Target, a halobacterial output domain-containing protein from Halobacteria (possibly a single domain of it): MTDPPDDEIVHRTLETDREQPVVQIAEVVAELEGKSHEQLTTTYEHLDHVLEYLFTTPPVPEAQVEITFSYEGYRITVEQDGSAQFVKT

Starting antibody Fv: VH: EVQLVESGGGVVQPGGSLRLSCAASGFTFDDYAMSWIRQAPGKGLEWVSGIIISIDAEYYRDSVKGRFTISRDNSRKTLYLQMNSLRAEDTAVYYCARSLSTSPVPNAFGYWGQGTTVTVSS VL: DIVMTQTPLSLPVTPGEPASISCRSNQDLLYKDGNNLLEWYLQKPGQSPRLLIYKASNRASGVPDRFSGSGAGTDFTLRISRVEAEDVGVYYCMQNVTLLNTFGQGTKVDIK

Folding the sequences together gives this model.
């Protein structure tokens, strides 16, 4: 997989102790698309479960974990500490 | 009835590439999480990469991140591992495994294939 | 990484006798749903691994009653109440509390 140019990557930090992390993702994507987040899919049970799992164990320096997935035309990488990268596809 | 059949292993020089396949049958492919787990000669098991198929979510152990890509083809019910920039320490039997249940993660490795052997040697 | 430490690494057994394998982790394996996410796998000679126990104490389908798992937090045990010749192989514990799943080193069970 080839990394996109740095100027095409949007960086945001998600709150790891907030419920329903997909709502946070939808808010970011809505901002990027100039839409209301209500116009995007915010119920996505499997993705919520995965992100809640990712955030449940506090990160240690040697155990940083990330996951990459697709949402509403974006390829998104989320790290265990809440750091997130959004790339429009 | 669940069957997982790995293929695509072989002998390759360091820096080379291989693509592993895992042909799946006997279950609704999209409903599960799958992983690649490897075992170096005479060594224990090491998880390599996982995918939650329904959401196309992928994740990797650090030592393979950037070199290996997990993917799938739902129409062929096949899981893939594209391995680039191979190193001697990647020499192992590679297993594909499916989650025990339809819950995404966390989930046990309920079903395993027979494995395919990758040898990285000069 | 969460480090899983198995003891012993080699376990000679006599058929009909009990056997126990210890697995310890350097971090708590209790997940937010109340389950200890610790699994046991058996790899018989020349075969792929097979799930024996998940969530510390649940036997997978088709696993004989002589296998049982116990423990919580960081300390777990797999017990075989009466070892049979078909039980030889390498036993692995694995933590599933993080996406980066990690295995113990394995315990080789062999007939004396």
């Amino acid at each position: 997989m080839t990394d996109p140019p740095d100027d095409e990557i949007v960086h945001r930090t998600l709150e790891t102790d907030r419920e329903q992390p997909v709502v946070q993702i939808a808010e970011v994507v809505a901002e990027l698309e100039g839409k209301s987040h209500e116009q995007l899919t915010t119920t996505y049970e499997h993705l919520d479960h995965v992100l809640e799992y990712l955030f449940t164990t506090p990160p240690v320096p040697e155990a940083q974990v990330e996951i990459t997935f697709s949402y509403e035309g974006y390829r998104i990488t989320v790290e265990q500490d809440g750091s997130a990268q959004f790339v429009k596809t | 009835e669940v069957q997982l059949v790995e293929s695509g292993g072989g002998v390759v020089q360091p820096g080379g590439s291989l693509r592993l396949s895992c042909a799946a049958s006997g279950f609704t492919f999209d409903d599960y999480a799958m992983s690649w787990i490897r075992q170096a000669p005479g060594k224990g098991l090491e998880w390599v990469s996982g995918i939650i198929i329904s959401i196309d979510a992928e994740y990797y152990r650090d030592s393979v991140k950037g070199r290996f890509t997990i993917s799938r083809d739902n129409s062929r019910k096949t899981l893939y591992l594209q391995m680039n920039s191979l190193r001697a320490e990647d020499t192992a039997v590679y297993y594909c495994a499916r989650s025990l249940s339809t819950s995404p993660v966390p989930n046990a490795f309920g079903y395993w294939g027979q494995g395919t052997t990758v040898t990285v040697s000069s | 990484d969460i480090v899983m430490t198995q003891t012993p690494l080699s376990l000679p057994v006599t058929p009909g006798e009990p056997a126990s394998i210890s697995c310890r982790s350097n971090q708590d394996l209790l997940y937010k749903d109340g389950n200890n996410l610790l699994e046991w796998y058996l790899q018989k000679p020349g075969q792929s691994p097979r799930l024996l126990i998940y969530k510390a104490s649940n036997r997978a389908s088709g696993v004989p009653d002589r296998f049982s798992g116990s423990g919580a937090g960081t300390d777990f045990t797999l017990r075989i109440s009466r070892v049979e010749a078909e039980d030889v192989g390498v036993y692995y514990c694995m933590q599933n509390v993080t996406l980066l799943n990690t295995f113990g080193q394995g315990t080789k069970v062999d007939i004396k």

The site comprised a helical stretch of the target, including His46, Val50 and Tyr53, the loop that follows it, and strand residues including Ile67, Thr68 and Arg75. In the starting model, CDR-H2 lay along the strand and reached the helix, while CDR-H3, CDR-L1 and CDR-L3 gathered around target Tyr53. All complexes were modelled, and all binding outcomes were predicted from them rather than measured. Binder residues are marked heavy or light, and numbering is sequential along each chain. Each step mutated the incumbent, the best design up to that point.

Step 1, heavy Asp56Leu + Tyr59Phe, was predicted to bind more weakly than the starting design. Heavy Asp56 had formed a salt bridge and a backbone hydrogen bond with target Arg75, whereas leucine only grazed that region. Heavy Phe59 kept the tyrosine's packing against target Ile67, so the lost polar contacts were the likelier cause.

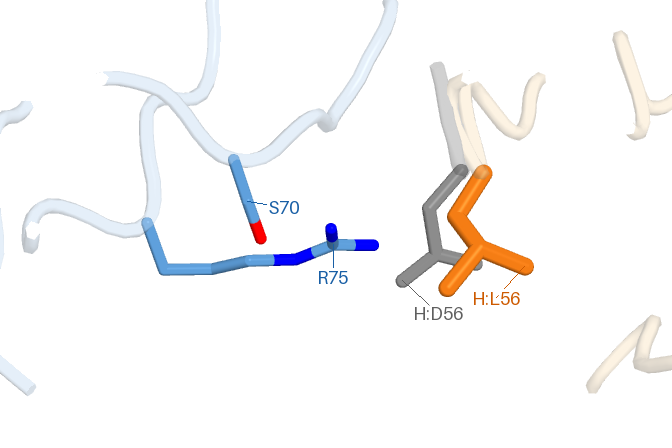
Heavy Asp56Leu beside target Ser70 and Arg75, with the old side chain in gray, the new one in orange and target residues in blue. The close-ups each come from a single predicted structure, whose polar contacts are dashed; some don't hold up in repeat predictions, and the text doesn't count them.

In step 2, heavy Ala57Ile + Pro106Ile, predicted affinity fell sharply. Heavy Ala57 had rested against target Ile67, and heavy Pro106 against target Tyr53. The variant could not be placed reliably, leaving its contacts unknown. Crowding beside the strand and loss of proline's restraint on CDR-H3 were both plausible.

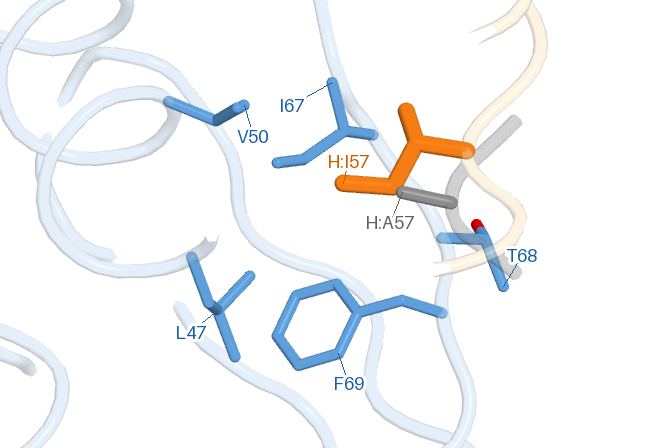
Heavy Ala57Ile among target Leu47, Val50, Ile67, Thr68 and Phe69.

Step 3 combined heavy Pro106Leu with light Asn96Asp + Leu99Arg and was expected to reduce affinity greatly. All three original residues had engaged target Tyr53, and light Leu99 also lay against target Leu54 and Val65. No dependable binding mode emerged. Bringing charges into this largely hydrophobic patch may have been costly, since they would have to shed water.

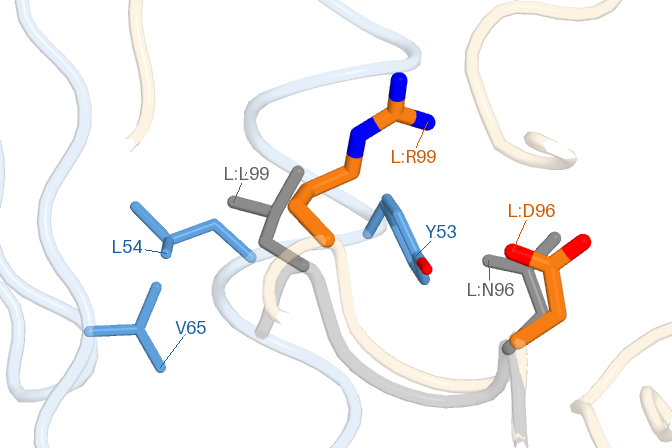
Light Leu99Arg + Asn96Asp, superimposed on the earlier design's pose, with target Tyr53, Leu54 and Val65.

With heavy Ala57Arg + Pro106Ile in step 4, the Fv was predicted to bind far more weakly. Its position was uncertain, so the fate of the original contacts with target Ile67 and Tyr53 could not be followed. Steps 2 to 4 all removed heavy Pro106, which suggested a role for the proline without isolating it.

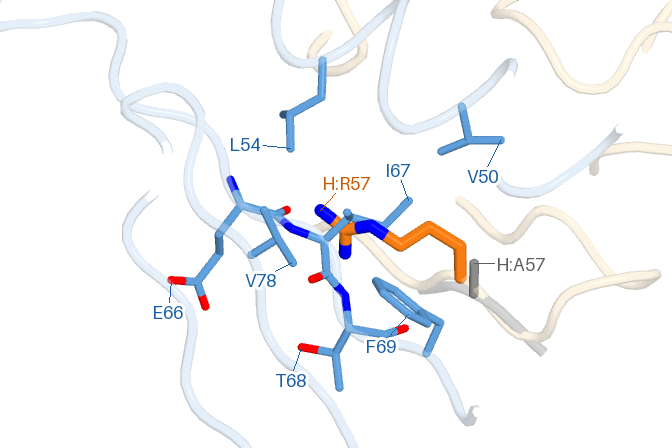
Heavy Ala57Arg, superimposed on the earlier design's pose, near target Val50, Leu54, Ile67 and Phe69.

Step 5 paired heavy Glu58Pro with light Leu100Arg, and predicted affinity fell steeply. Heavy Glu58 had made a backbone-to-backbone hydrogen bond with target Thr68 and a salt bridge with target Arg75, while light Leu100 had covered target Val65. The variant gave no trustworthy complex. Proline lacks an amide hydrogen and may have disrupted the backbone pairing, and arginine may have suited the nonpolar valine poorly.

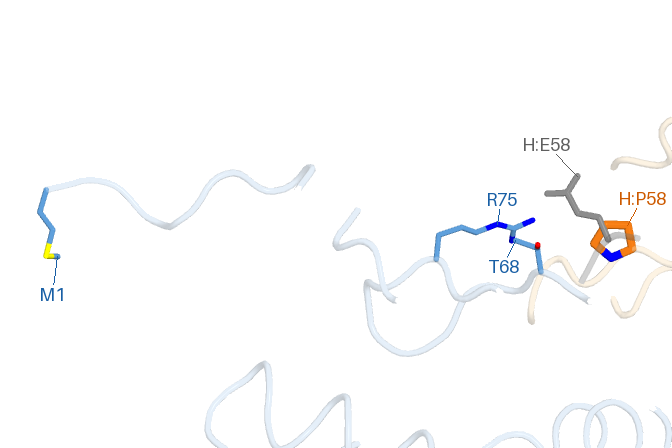
Heavy Glu58Pro with target Met1, Thr68 and Arg75.

In step 6, heavy Ala57Met + light Val97Ile, the modelled interface deteriorated. Methionine extended the alanine's contact with target Ile67 to Val50 and Phe69. Light Ile97, replacing a marginally engaged valine, met target Pro58 and made a backbone hydrogen bond to target Tyr53. However, heavy Ile55 lost its contact with target Tyr44, perhaps because the added bulk shifted CDR-H2. The starting design remained the incumbent.

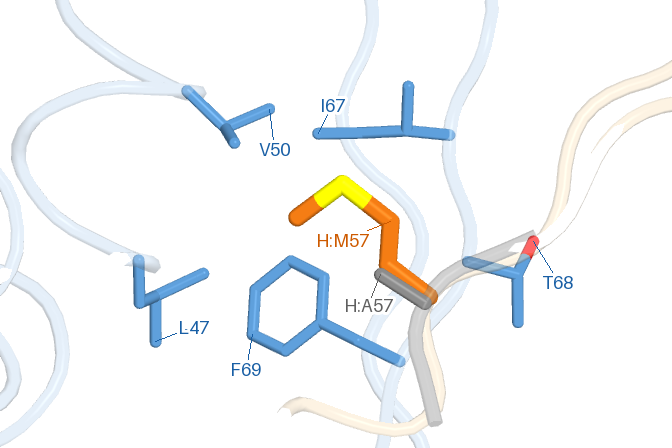
Heavy Ala57Met among target Leu47, Val50, Ile67, Thr68 and Phe69.

Step 7, heavy Tyr59Trp with light Thr98Ser + Leu99Phe + Leu100Asn, was predicted to bind more tightly and became the incumbent. Light Phe99 retained the leucine's contacts with target Tyr53, Leu54 and Val65 and also reached Val50 and Ile67. Heavy Trp59 stayed on target Ile67. Light Ser98 kept the backbone hydrogen bond to target Tyr53 but gave up packing on Thr57, and light Asn100 only brushed target Val65. Fuller coverage of the hydrophobic patch by the phenyl ring was a plausible explanation, although the four mutations were not separated.

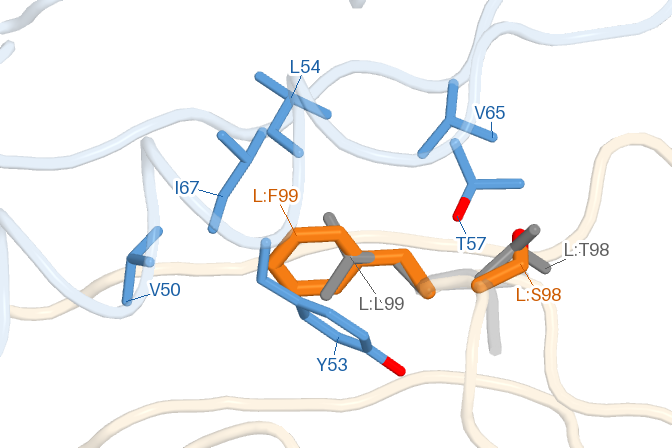
Light Leu99Phe + Thr98Ser with target Val50, Tyr53, Leu54, Thr57, Val65 and Ile67.

Heavy Ile55Arg + Thr102Tyr, in step 8, was expected to reduce affinity severely relative to the new incumbent. Heavy Ile55 had nestled against target Tyr44 and Leu47, while heavy Thr102 scarcely reached target His46. The variant could not be positioned with confidence, possibly because a charged group had replaced a nonpolar contact.

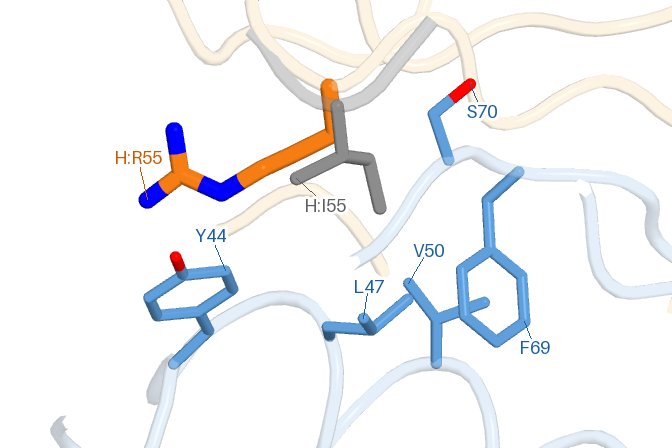
Heavy Ile55Arg near target Tyr44, Leu47, Val50, Phe69 and Ser70.

Step 9 introduced heavy Ser54Trp + Thr102His, with a large fall in predicted affinity. Like the serine, tryptophan hydrogen-bonded to target His46, and it added packing there. Heavy His102 lost the threonine's faint contact with the same residue, while heavy Pro104 gained one with target Val50. These contacts did not explain the decline.

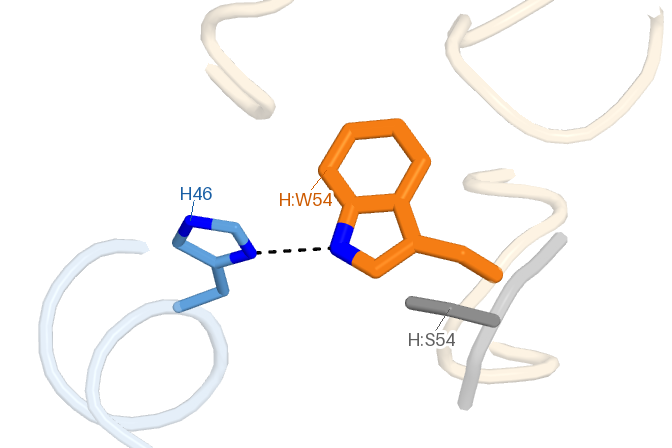
Heavy Ser54Trp beside target His46.

Step 10, heavy Ser54Gly + light Phe99Tyr, left predicted affinity about level, and the incumbent was retained. Glycine forfeited the hydrogen bond to target His46. Tyrosine preserved most of the phenylalanine's contacts and exchanged packing on target Val50 for a hydrogen bond to its backbone. The mutations may have been individually neutral or may have offset each other.

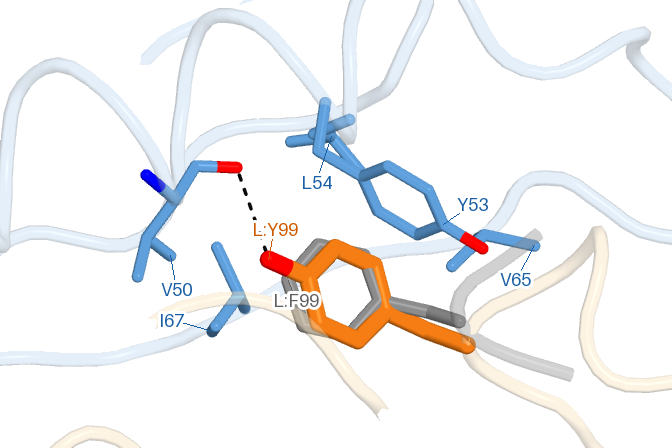
Light Phe99Tyr among target Val50, Tyr53, Leu54, Val65 and Ile67.

With heavy Trp59Met + light Asn96Leu in step 11, the modelled interface deteriorated. Methionine touched target Val65 as well as Ile67, and the heavy framework gained contacts with target Ala63 and Gln64. Light Leu96 kept only the backbone hydrogen bond to target Tyr53, and light Phe99 lost contact with target Ile67. The gains at the edge apparently did not make up for the losses nearer the centre.

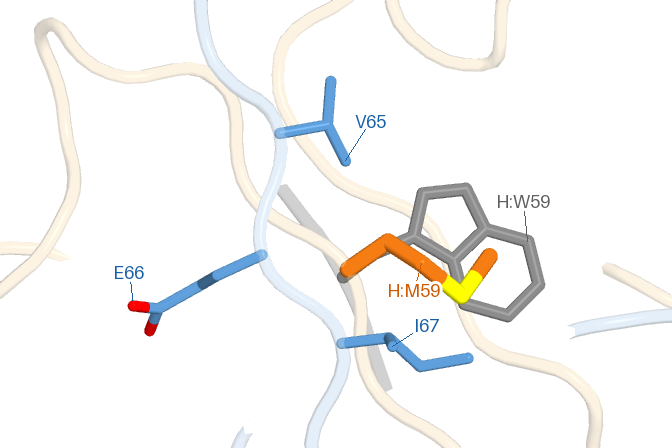
Heavy Trp59Met beside target Val65, Glu66 and Ile67.

Step 12, heavy Trp59Tyr with light Asn96Ser + Ser98Asn, was predicted to bind about as tightly as the incumbent and was not adopted. Tyrosine took over the packing on target Ile67. Target Tyr53 lost its hydrogen bonds to the side chain of light residue 96 and the backbone of light residue 98. Other adjustments, including a new hydrogen bond from light Tyr31 to target Thr56, may have compensated.

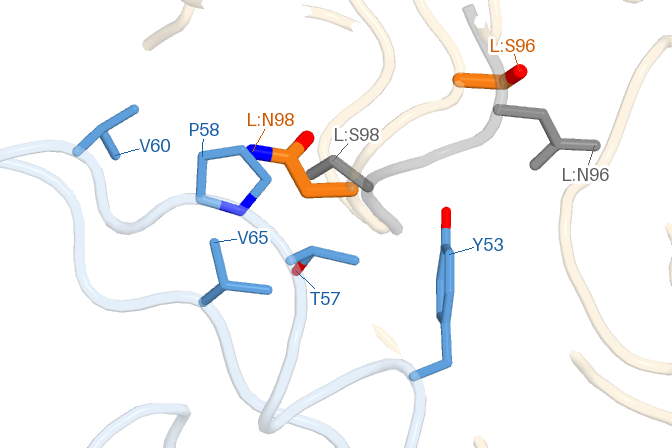
Light Ser98Asn + Asn96Ser with target Tyr53, Thr57, Pro58, Val60 and Val65.

In step 13, heavy Ile52Trp + Thr102Tyr with light Tyr31Asn + Ser98Tyr, predicted affinity fell. Heavy Trp52 reached target His46 in addition to Val50, but heavy Tyr102 found no stable partner. Light Asn31 lost the tyrosine's packing on target Tyr53 and Thr56, and light Tyr98 traded a backbone hydrogen bond to target Tyr53 for contacts with Pro58 and Val65. Heavy Ala57, Pro104 and Val105 also lost contacts, suggesting that the new rings disturbed the existing fit.

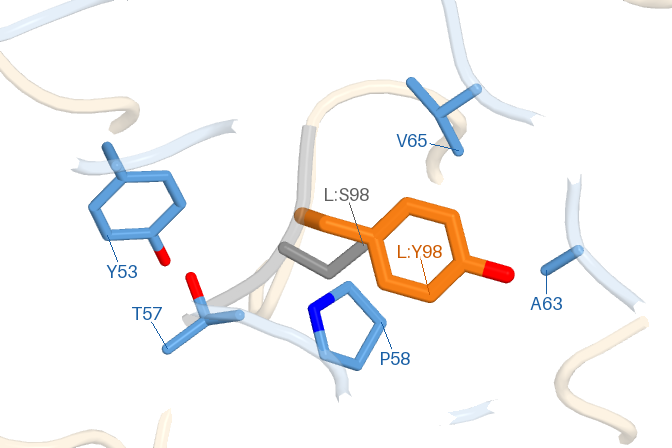
Light Ser98Tyr near target Tyr53, Thr57, Pro58, Ala63 and Val65.

Light Asn96Ser + Ser98Asn, in step 14, produced no clear change in predicted affinity, and the incumbent stood. The same hydrogen bonds to target Tyr53 disappeared as in step 12, while the backbone of light Val97 switched from target Thr57 to Tyr53. Together, the two steps implied that those bonds were replaceable and that tyrosine and tryptophan served similarly at heavy position 59.

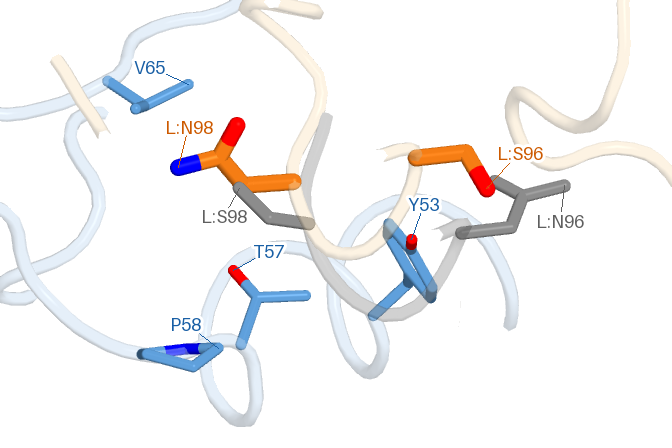
Light Ser98Asn + Asn96Ser beside target Tyr53, Thr57, Pro58 and Val65.

Step 15, heavy Glu58Val + Trp59Tyr with light Asn96Ser, was expected to enhance affinity, and all three mutations were carried forward. Valine surrendered the salt bridge to target Arg75 but kept the backbone pairing with target Thr68 and now packed against it. Heavy Tyr59 remained on target Ile67, and light Ser96 retained the backbone bond to target Tyr53. Because these two had appeared in neutral variants, valine was the likeliest contributor, though it was not tested alone. Its β-branched side chain favours the extended backbone used in strand pairing.

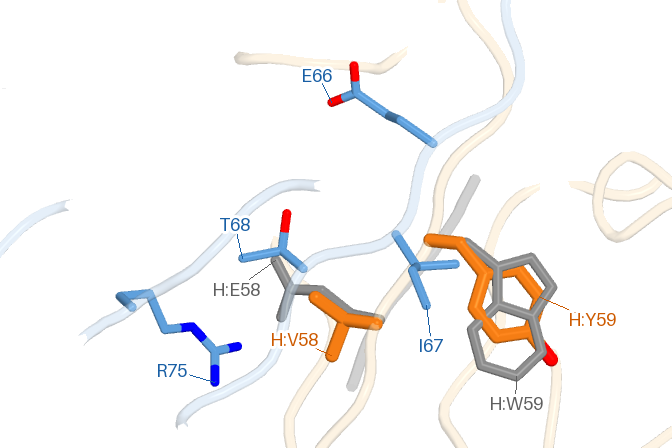
Heavy Glu58Val + Trp59Tyr with target Glu66, Ile67, Thr68 and Arg75.

In step 16, heavy Ala108Gly + light Val97Leu, predicted affinity rose, giving a new incumbent. Light Val97 had made a backbone hydrogen bond to target Thr57. Leucine instead lay against target Thr57 and Pro58, and its backbone bonded to target Tyr53 as light Ser96 let go. The longer side chain probably covered the target loop better. Heavy residue 108 had no persistent target contact in either form, but an indirect effect through CDR-H3 remained possible.

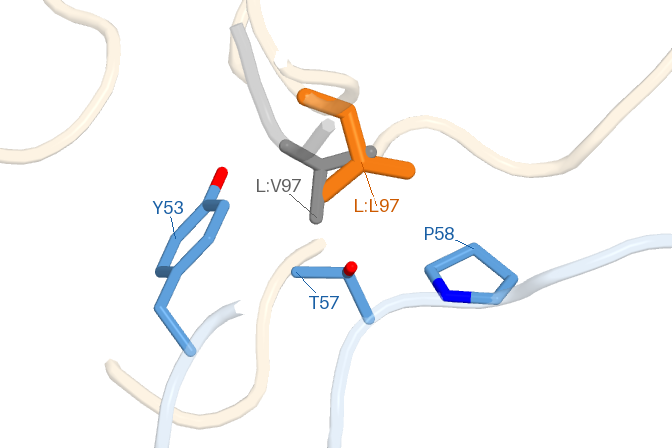
Light Val97Leu beside target Tyr53, Thr57 and Pro58.

Step 17, heavy Ser101Thr + light Asn35Asp, left the modelled interface about as favourable as before and was not carried forward. Neither position engaged the target consistently before or after mutation, which presumably accounted for the lack of effect.

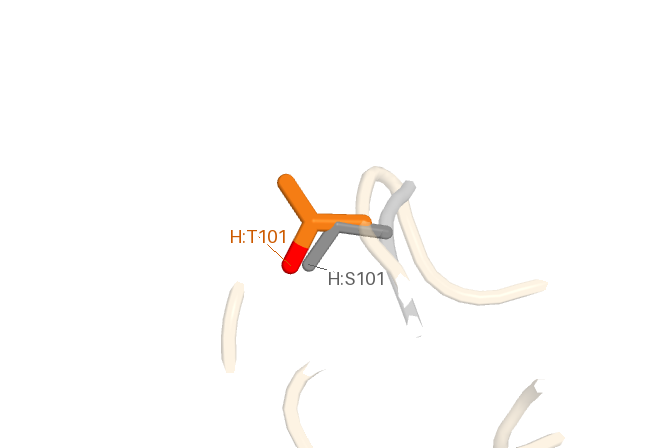
Heavy Ser101Thr, with no target residue close enough to be drawn.

The best design overall was the incumbent from step 16, which was predicted to bind far more tightly than the starting Fv and had a confidently modelled interface. It carried heavy Glu58Val + Ala108Gly and light Asn96Ser + Val97Leu + Thr98Ser + Leu99Phe + Leu100Asn. Heavy position 59 had returned to tyrosine.

Final design: VH: EVQLVESGGGVVQPGGSLRLSCAASGFTFDDYAMSWIRQAPGKGLEWVSGIIISIDAVYYRDSVKGRFTISRDNSRKTLYLQMNSLRAEDTAVYYCARSLSTSPVPNGFGYWGQGTTVTVSS VL: DIVMTQTPLSLPVTPGEPASISCRSNQDLLYKDGNNLLEWYLQKPGQSPRLLIYKASNRASGVPDRFSGSGAGTDFTLRISRVEAEDVGVYYCMQSLSFNNTFGQGTKVDIK

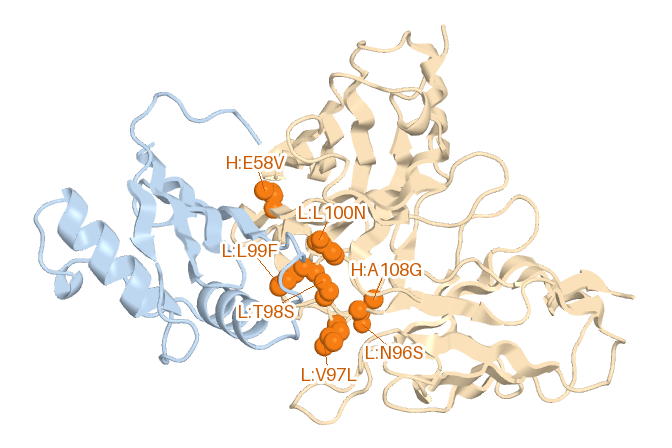
The final complex, with the target in pale blue, the binder in pale orange and side chains that differ from the start as orange spheres.

Against this target, the predictions favoured hydrophobic coverage of the helix and adjoining loop, combined with backbone pairing along the strand. On the light chain, this meant an aromatic ring at position 99 against target Tyr53, Leu54 and Ile67, leucine at 97 against target Thr57 and Pro58, and a retained tyrosine at 31. Small polar residues were accommodated at light 96, 98 and 100. On the heavy chain, Pro104, Val105 and Pro106 covered the helix, alongside the nonpolar Ile52 and Ile55. Along the strand, the favoured heavy residues were aspartate at 56 facing target Arg75, a small alanine at 57, valine at 58 paired with target Thr68, and an aromatic at 59 on target Ile67.

The predictions disfavoured variants that put arginine at nonpolar contacts, replaced heavy Asp56 or Pro106, enlarged heavy Ala57, placed proline at heavy 58, or added bulky rings at heavy 52, 54 or 102. Every step combined mutations, so these preferences are inferences from groups of changes. Added contacts alone did not ensure higher predicted affinity: the variants that advanced gained packing while keeping backbone hydrogen bonds to target Tyr53 and Thr68.